# Mutating a nanobody against a RidA family protein

A phenylalanine on a helix of the target, a RidA family protein from Bacteroidota, lay beneath several aromatic side chains of the starting binder, a nanobody of 121 residues. All the structures described here were predicted, and every effect on binding was computed from them rather than measured.

Target sequence: MEKKAVNPWKWQDNFSFSQAVEVTGSAQTLFCAGQASISEDGQPLHEDDMEAQLNLTLDNIETVIKKGNYDWTNIIRLTIYTTDFDKLFQNYGLLSAKLENTNPKPIINLIGVNRLVFPELLVEIEATAIK

Starting nanobody sequence: QVQLVESGGGLVQAGGSLRLSCAASGFKKTNDYFRWYRQAPGKEREWVAAISWSFPFPYYADSVKGRFTISRDNAKNTVYLQMNSLKPEDTAVYYCNVLEVGKNKKGKNYWGQGTQVTVSA

Residues are numbered sequentially along each chain, not by an antibody scheme. The phenylalanine was the target's Phe89, in a helical stretch running from Asp86 to Glu100. The nanobody met this stretch with its framework and all three binding loops (CDR1, CDR2 and CDR3), while CDR2 also reached a patch formed by the target's Asn14, Phe15 and Ser16. Each mutant was made from the best design so far, the incumbent, and compared with it.

## Pro56 to Gly and Gly107 to Ser

The nanobody's Pro56, in CDR2, grazed the target's Asn14, and Gly107, in CDR3, lay lightly against the target's Glu51 and Leu94. With glycine at 56 and serine at 107, predicted affinity fell, and the starting design remained the incumbent. The mutant could not be placed reliably on the target. Both mutations altered backbone freedom, but their effects could not be separated.

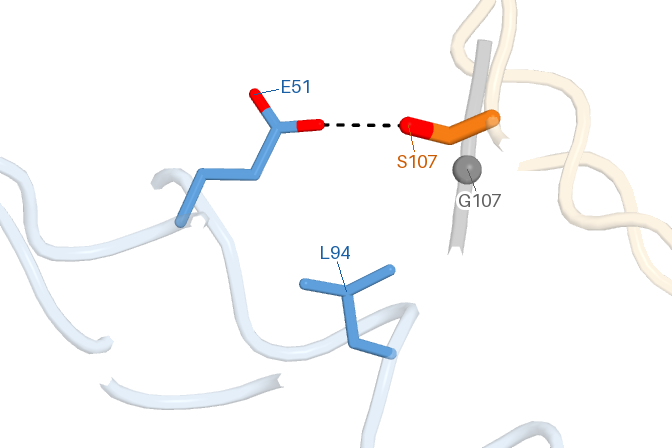
Gly107 to Ser beside the target's Glu51 and Leu94, with the old side chain gray, the new one orange and target residues blue, as in all the close-ups. Dashes in these pictures mark polar contacts in a single prediction; a bond that most other predictions lack is treated as absent in the text.

## Tyr33 to Gln and Phe55 to His

Tyr33, in CDR1, hydrogen-bonded to the backbone of the target's Phe89 and rested on its Tyr92 and Gly93. Phe55, in CDR2, lay against the target's Ser16, Ser96 and Lys105. The mutant carrying glutamine and histidine in their places was predicted to bind more weakly and was set aside. No dependable complex emerged. Glutamine can form hydrogen bonds, but may have been a poor substitute for a flat ring on the helix; the histidine could also have contributed.

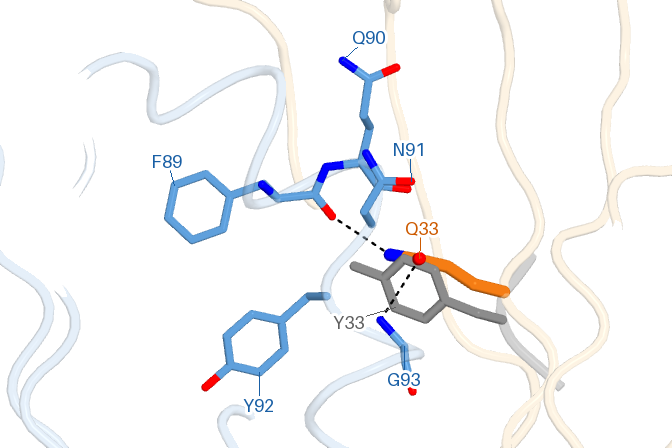
Tyr33 to Gln, with target residues Phe89 through Gly93.

## Asp32 to Leu, Val101 to Ile and Gly107 to Ser

Asp32, in CDR1, had no consistent partner on the target. In CDR3, Val101 touched the target's Leu94 and Ala97, and Gly107 skimmed its Glu51 and Leu94. Together, the three mutations were expected to enhance affinity, and this mutant became the incumbent.

Ile101 extended its packing to the target's Gly93, Ser107 hydrogen-bonded to the target's Glu51, and Leu32 made no lasting contact. Tyr33 gained packing on the target's Asn91, while the nanobody's Lys106 lost its contacts with the target's Asn55 and its salt bridge to Asp59. Fuller coverage of the helix and the new hydrogen bond may have outweighed those losses, though no single mutation could be credited.

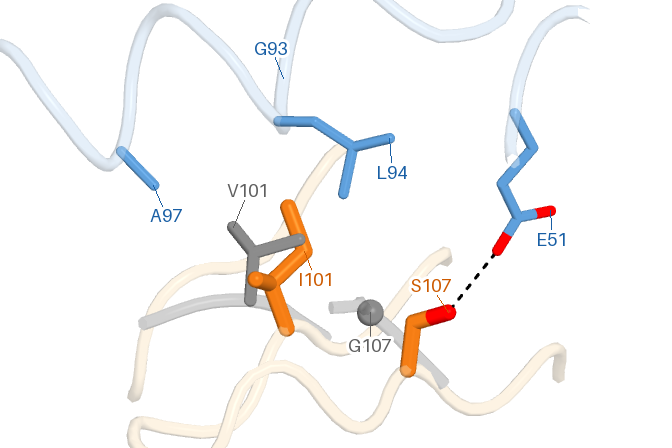
Val101 to Ile and Gly107 to Ser, with the target's Glu51, Gly93, Leu94 and Ala97.

## Pro56 to Tyr

Pro56 still only brushed the target's Asn14. When it became tyrosine, predicted affinity was essentially unchanged, and the incumbent stayed. The tyrosine made the same glancing contact, suggesting that its ring found little surface to cover.

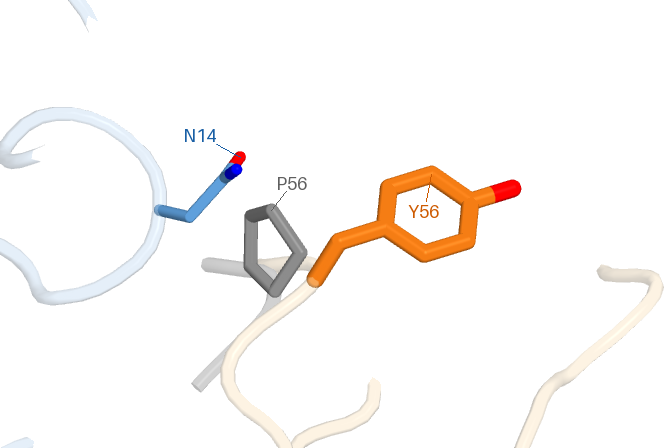
Pro56 to Tyr near the target's Asn14.

## Asn31 to Gln, Tyr33 to Asn and Pro58 to Leu

In CDR1, Asn31 touched the target's Ala97, while Tyr33 kept its bond to the Phe89 backbone and covered target residues Gln90 through Gly93. Pro58, in CDR2, had no regular contact. Changing all three was predicted to diminish binding greatly, so the mutations were dropped. The position of the nanobody became uncertain. Loss of the extensively packed tyrosine was a plausible cause, although the other mutations were not cleared.

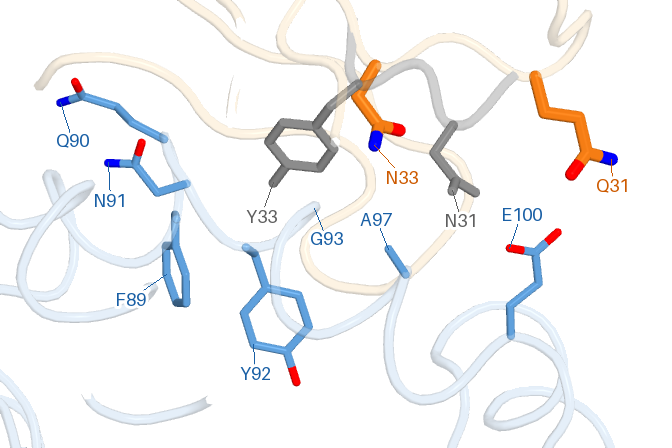
Tyr33 to Asn and Asn31 to Gln, with the target's Phe89 through Gly93, Ala97 and Glu100.

## Tyr33 to Asp and Arg35 to Phe

Near Tyr33 and its footing on the helix, Arg35 of CDR1 lay against the target's Gln90 and hydrogen-bonded to that residue's backbone. With aspartate at 33 and phenylalanine at 35, predicted affinity was far lower, and the incumbent was retained. No trustworthy arrangement was found. Aspartate is short and charged, and a phenylalanine side chain cannot donate a hydrogen bond, so both links to the target backbone were probably lost.

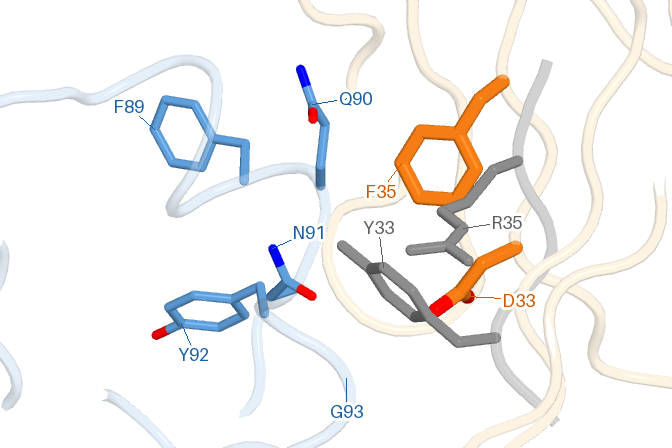
Tyr33 to Asp and Arg35 to Phe, with target residues Phe89 through Gly93.

## Phe57 to Trp

Phe57, in CDR2, rested against the target's Asn14 and Phe15. The tryptophan mutant was predicted to bind about as tightly as the incumbent and did not replace it. The larger ring touched the same residues, so extra aromatic surface apparently offered little here.

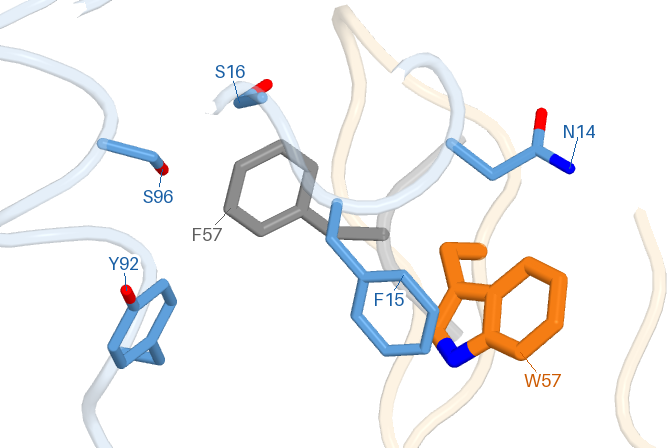
Phe57 to Trp, with the target's Asn14, Phe15, Ser16, Tyr92 and Ser96.

## Tyr33 to Ser

Serine alone replaced Tyr33, whose ring lay over the target's Gln90 through Gly93 and whose hydroxyl could reach the Phe89 backbone. Predicted affinity fell steeply, and the tyrosine was kept. The mutant had no well-defined binding position. This single mutation isolated the importance of Tyr33: serine retains a hydroxyl, but presumably could neither span the distance nor cover the helix.

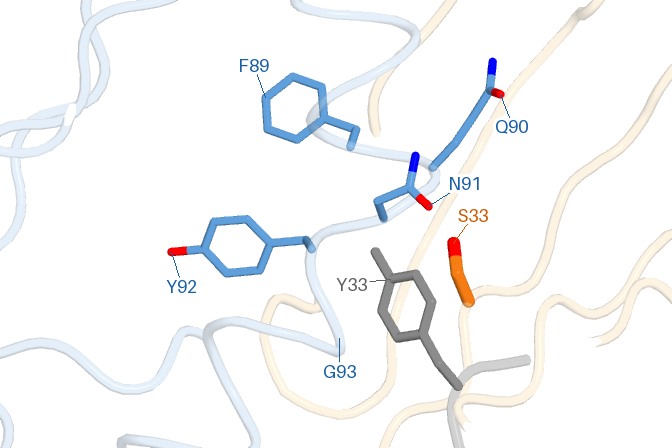
Tyr33 to Ser, with target residues Phe89 through Gly93.

## Phe55 to Leu, Phe57 to Tyr and Leu99 to Thr

Phe55 contacted the target's Ser16 and Lys105, Phe57 contacted its Asn14 and Phe15, and Leu99, in CDR3, just reached its Glu51. The triple mutant was predicted to bind much more weakly and was discarded. It yielded no reliable complex, and the former contacts did not reveal which mutation was responsible.

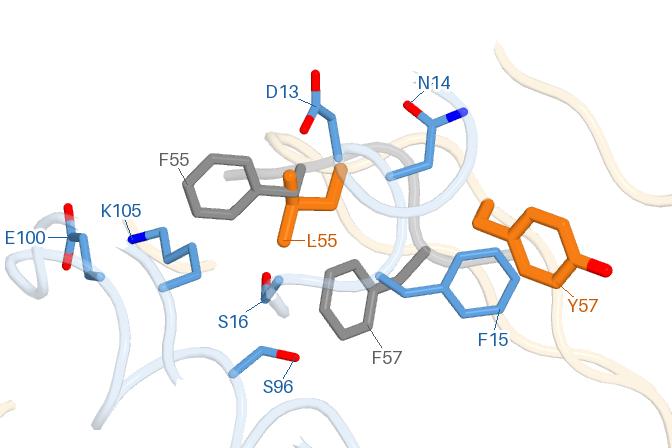
Phe57 to Tyr and Phe55 to Leu, with the target's Asp13 through Ser16, Ser96, Glu100 and Lys105.

## Phe55 to Met and Phe57 to Ser

The same CDR2 rings, Phe55 on the target's Ser16 and Lys105 and Phe57 on its Asn14 and Phe15, became methionine and serine. Predicted affinity rose, giving a new incumbent. Met55 touched only Ser16, while Ser57 kept both of its predecessor's partners. The contacts did not explain the gain, but they suggested that this largely polar patch did not require aromatic side chains.

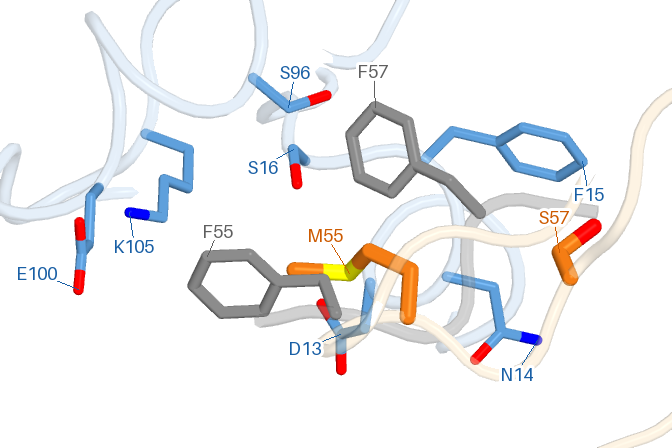
Phe55 to Met and Phe57 to Ser, with the target's Asp13 through Ser16, Ser96, Glu100 and Lys105.

## Arg35 to Asn

Arg35, bonded to the backbone of the target's Gln90 and packed against that residue, was shortened to asparagine. This mutation was expected to reduce affinity severely and was not carried forward. The complex could no longer be modelled with confidence. Asparagine can donate hydrogen bonds, so arginine's reach, and perhaps its charge, seemed to matter.

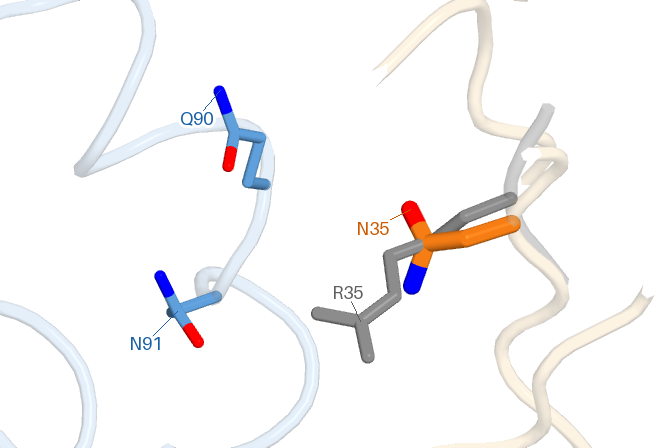
Arg35 to Asn, with the target's Gln90 and Asn91.

## Tyr33 to Asp and Ser107 to His

Tyr33 still lay on the helix, bonded to the target's Phe89 backbone, and Ser107 hydrogen-bonded to the target's Glu51. Substituting aspartate and histidine left predicted affinity much lower, and the incumbent stood. No convincing placement was obtained. Given the result with serine at 33, losing the tyrosine could have been sufficient, which left the effect of His107 unknown.

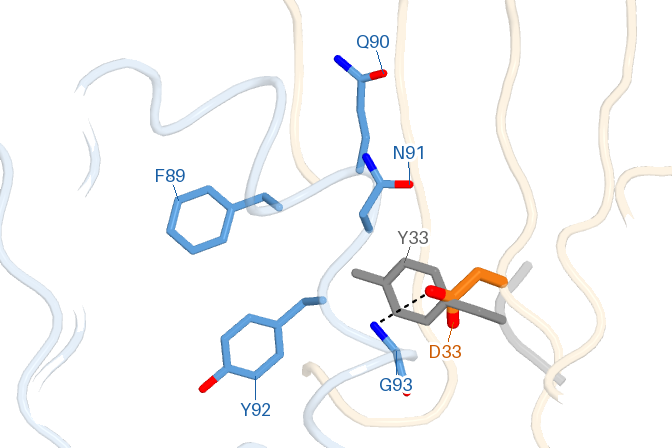
Tyr33 to Asp, with target residues Phe89 through Gly93.

## Ser52 to Thr and Ser57 to Asn

In CDR2, Ser52 made no persistent contact, and Ser57 sat against the target's Asn14 and Phe15. The mutant with threonine and asparagine was predicted to bind more tightly and took over as incumbent.

Asn57 kept that packing and hydrogen-bonded to the target's Ser16 and Phe15 backbone, while Thr52 grazed the target's Ser96. Meanwhile Met55 lost contact with the target's Ser16, Pro56 with its Asn14, and Ser107 with its Glu51. An amide, able both to donate and to accept hydrogen bonds, probably suited this patch, although its effect was not separated from the threonine's.

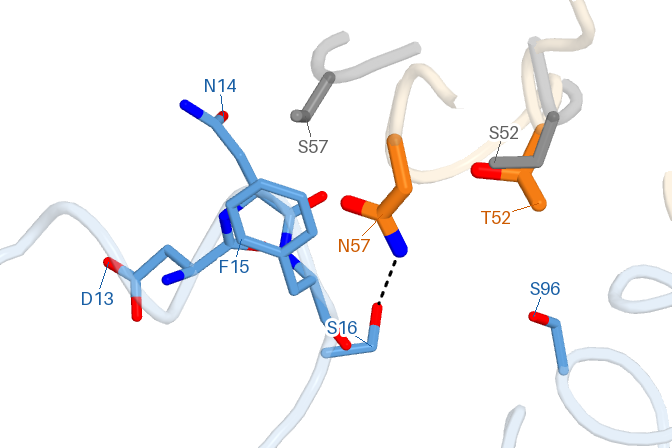
Ser57 to Asn and Ser52 to Thr, with the target's Asp13 through Ser16 and Ser96.

## Pro56 to Gly

Pro56, now without a consistent target contact, was changed to glycine on its own. The mutation was predicted to boost binding and joined the incumbent. Gly56 only brushed the target's Asn14, too little to explain the result. Its flexibility may have helped the neighboring Asn57 settle. The same mutation had been part of a mutant with lower predicted affinity when CDR2 still carried its phenylalanines, so its value may have depended on its surroundings.

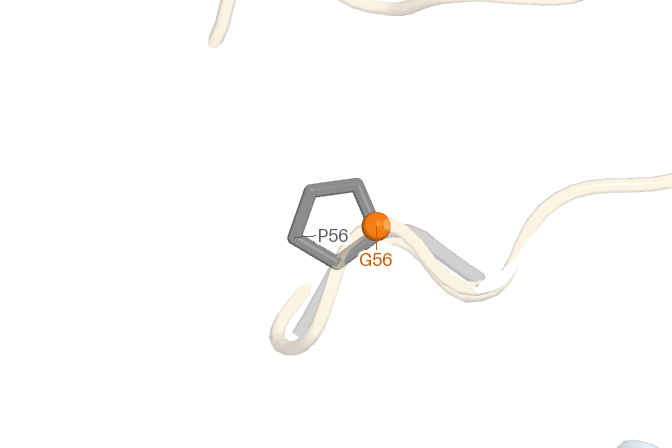
Pro56 to Gly, with no target residue close enough to be drawn.

## Tyr33 to Ile

Tyr33, hydrogen-bonded to the target's Phe89 backbone and resting on its Asn91, Tyr92 and Gly93, was exchanged for isoleucine. Predicted affinity fell sharply, leaving the incumbent in place. Again the nanobody had no dependable position. Hydrophobic bulk alone was apparently insufficient without the flat ring and the hydroxyl at its tip.

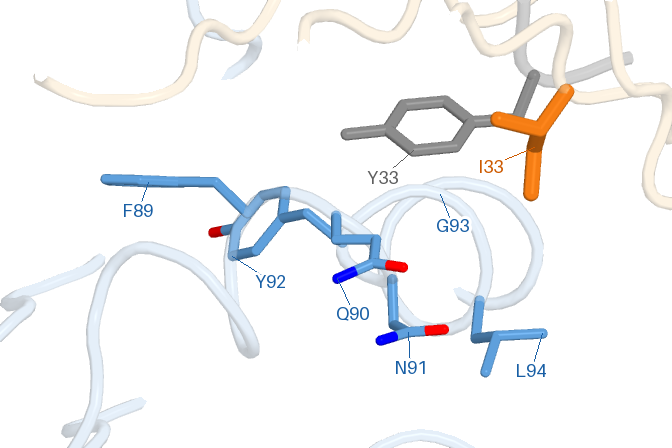
Tyr33 to Ile, with target residues Phe89 through Leu94.

## Gly56 to Leu and Tyr59 to Arg

Gly56 lightly touched the target's Asn14, and Tyr59, also in CDR2, packed against the target's Phe89 and Tyr92. With leucine and arginine at these positions, predicted affinity was lower, and neither was kept.

Leu56 packed on Asn14, and Met55 gained contacts with the target's Ser16 and Ser96, including a backbone hydrogen bond to Ser16. However, Arg59 touched only Phe89, Asn57 lost its packing on Asn14, and the nanobody's Asn31 lost a hydrogen bond to the target's Glu100. Poorer aromatic packing or a less flexible loop could have been responsible.

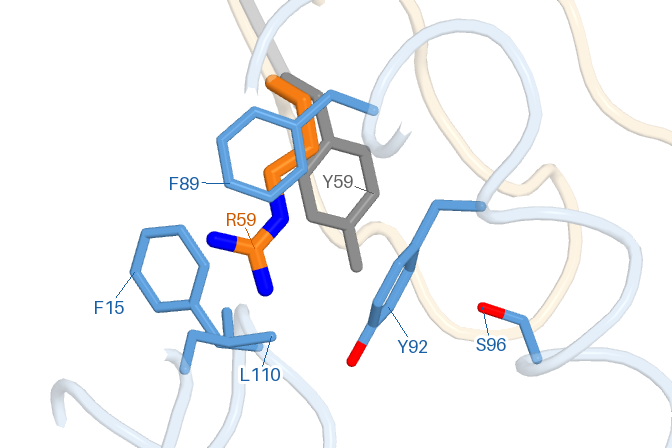
Tyr59 to Arg, with the target's Phe15, Phe89, Tyr92, Ser96 and Leu110.

## The resulting design

The best design was the incumbent formed when Pro56 alone was changed to Gly. It differed from the start by Leu32, Thr52, Met55, Gly56, Asn57, Ile101 and Ser107. Its interface was modelled with confidence, and it was predicted to bind far more tightly than the starting nanobody.

Final nanobody sequence: QVQLVESGGGLVQAGGSLRLSCAASGFKKTNLYFRWYRQAPGKEREWVAAITWSMGNPYYADSVKGRFTISRDNAKNTVYLQMNSLKPEDTAVYYCNVLEIGKNKKSKNYWGQGTQVTVSA

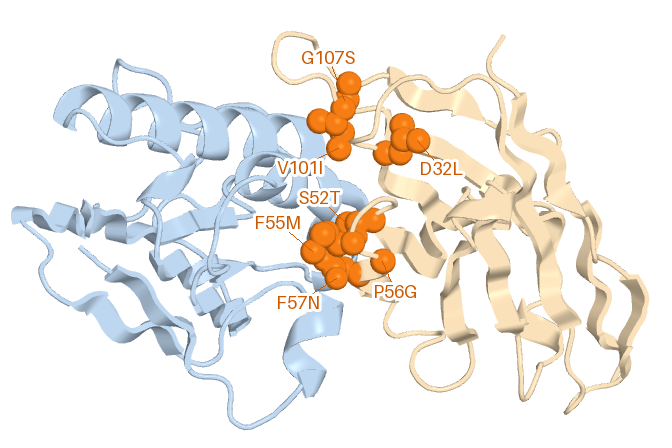
The whole final complex, with the target pale blue, the nanobody pale orange and side chains that differ from the start shown as orange spheres.

## What this target wants from a binder

Above all, the predictions favored hydrogen bonds to the backbone of the target's helix: from Tyr33 to Phe89, and from Arg35 to Gln90. Position 33 called for a flat ring with a hydroxyl, and position 35 for a long hydrogen-bond donor. Around them, the nanobody's Trp47 covered the target's Asp86, Phe89 and Gln90, Tyr37 bonded to Gln90, and Tyr59 packed on Phe89 and Tyr92. Trp47 and Tyr37, both in the framework, were never varied.

Farther along the helix, the favored design placed aliphatic Leu99 and Ile101 on the target's Leu94, with Ile101 also covering Gly93 and Ala97. Small polar residues served the edges, where Asn31 bonded to the target's Glu100 and Ser107 had regained its bond to Glu51. At the target's Asn14 to Ser16 patch, the predictions favored a hydrogen-bonding asparagine at 57 beside a flexible glycine at 56.

They argued most strongly against replacing Tyr33 with a smaller polar, acidic or aliphatic residue, and against shortening Arg35. Larger rings at 56 or 57 brought no predicted benefit.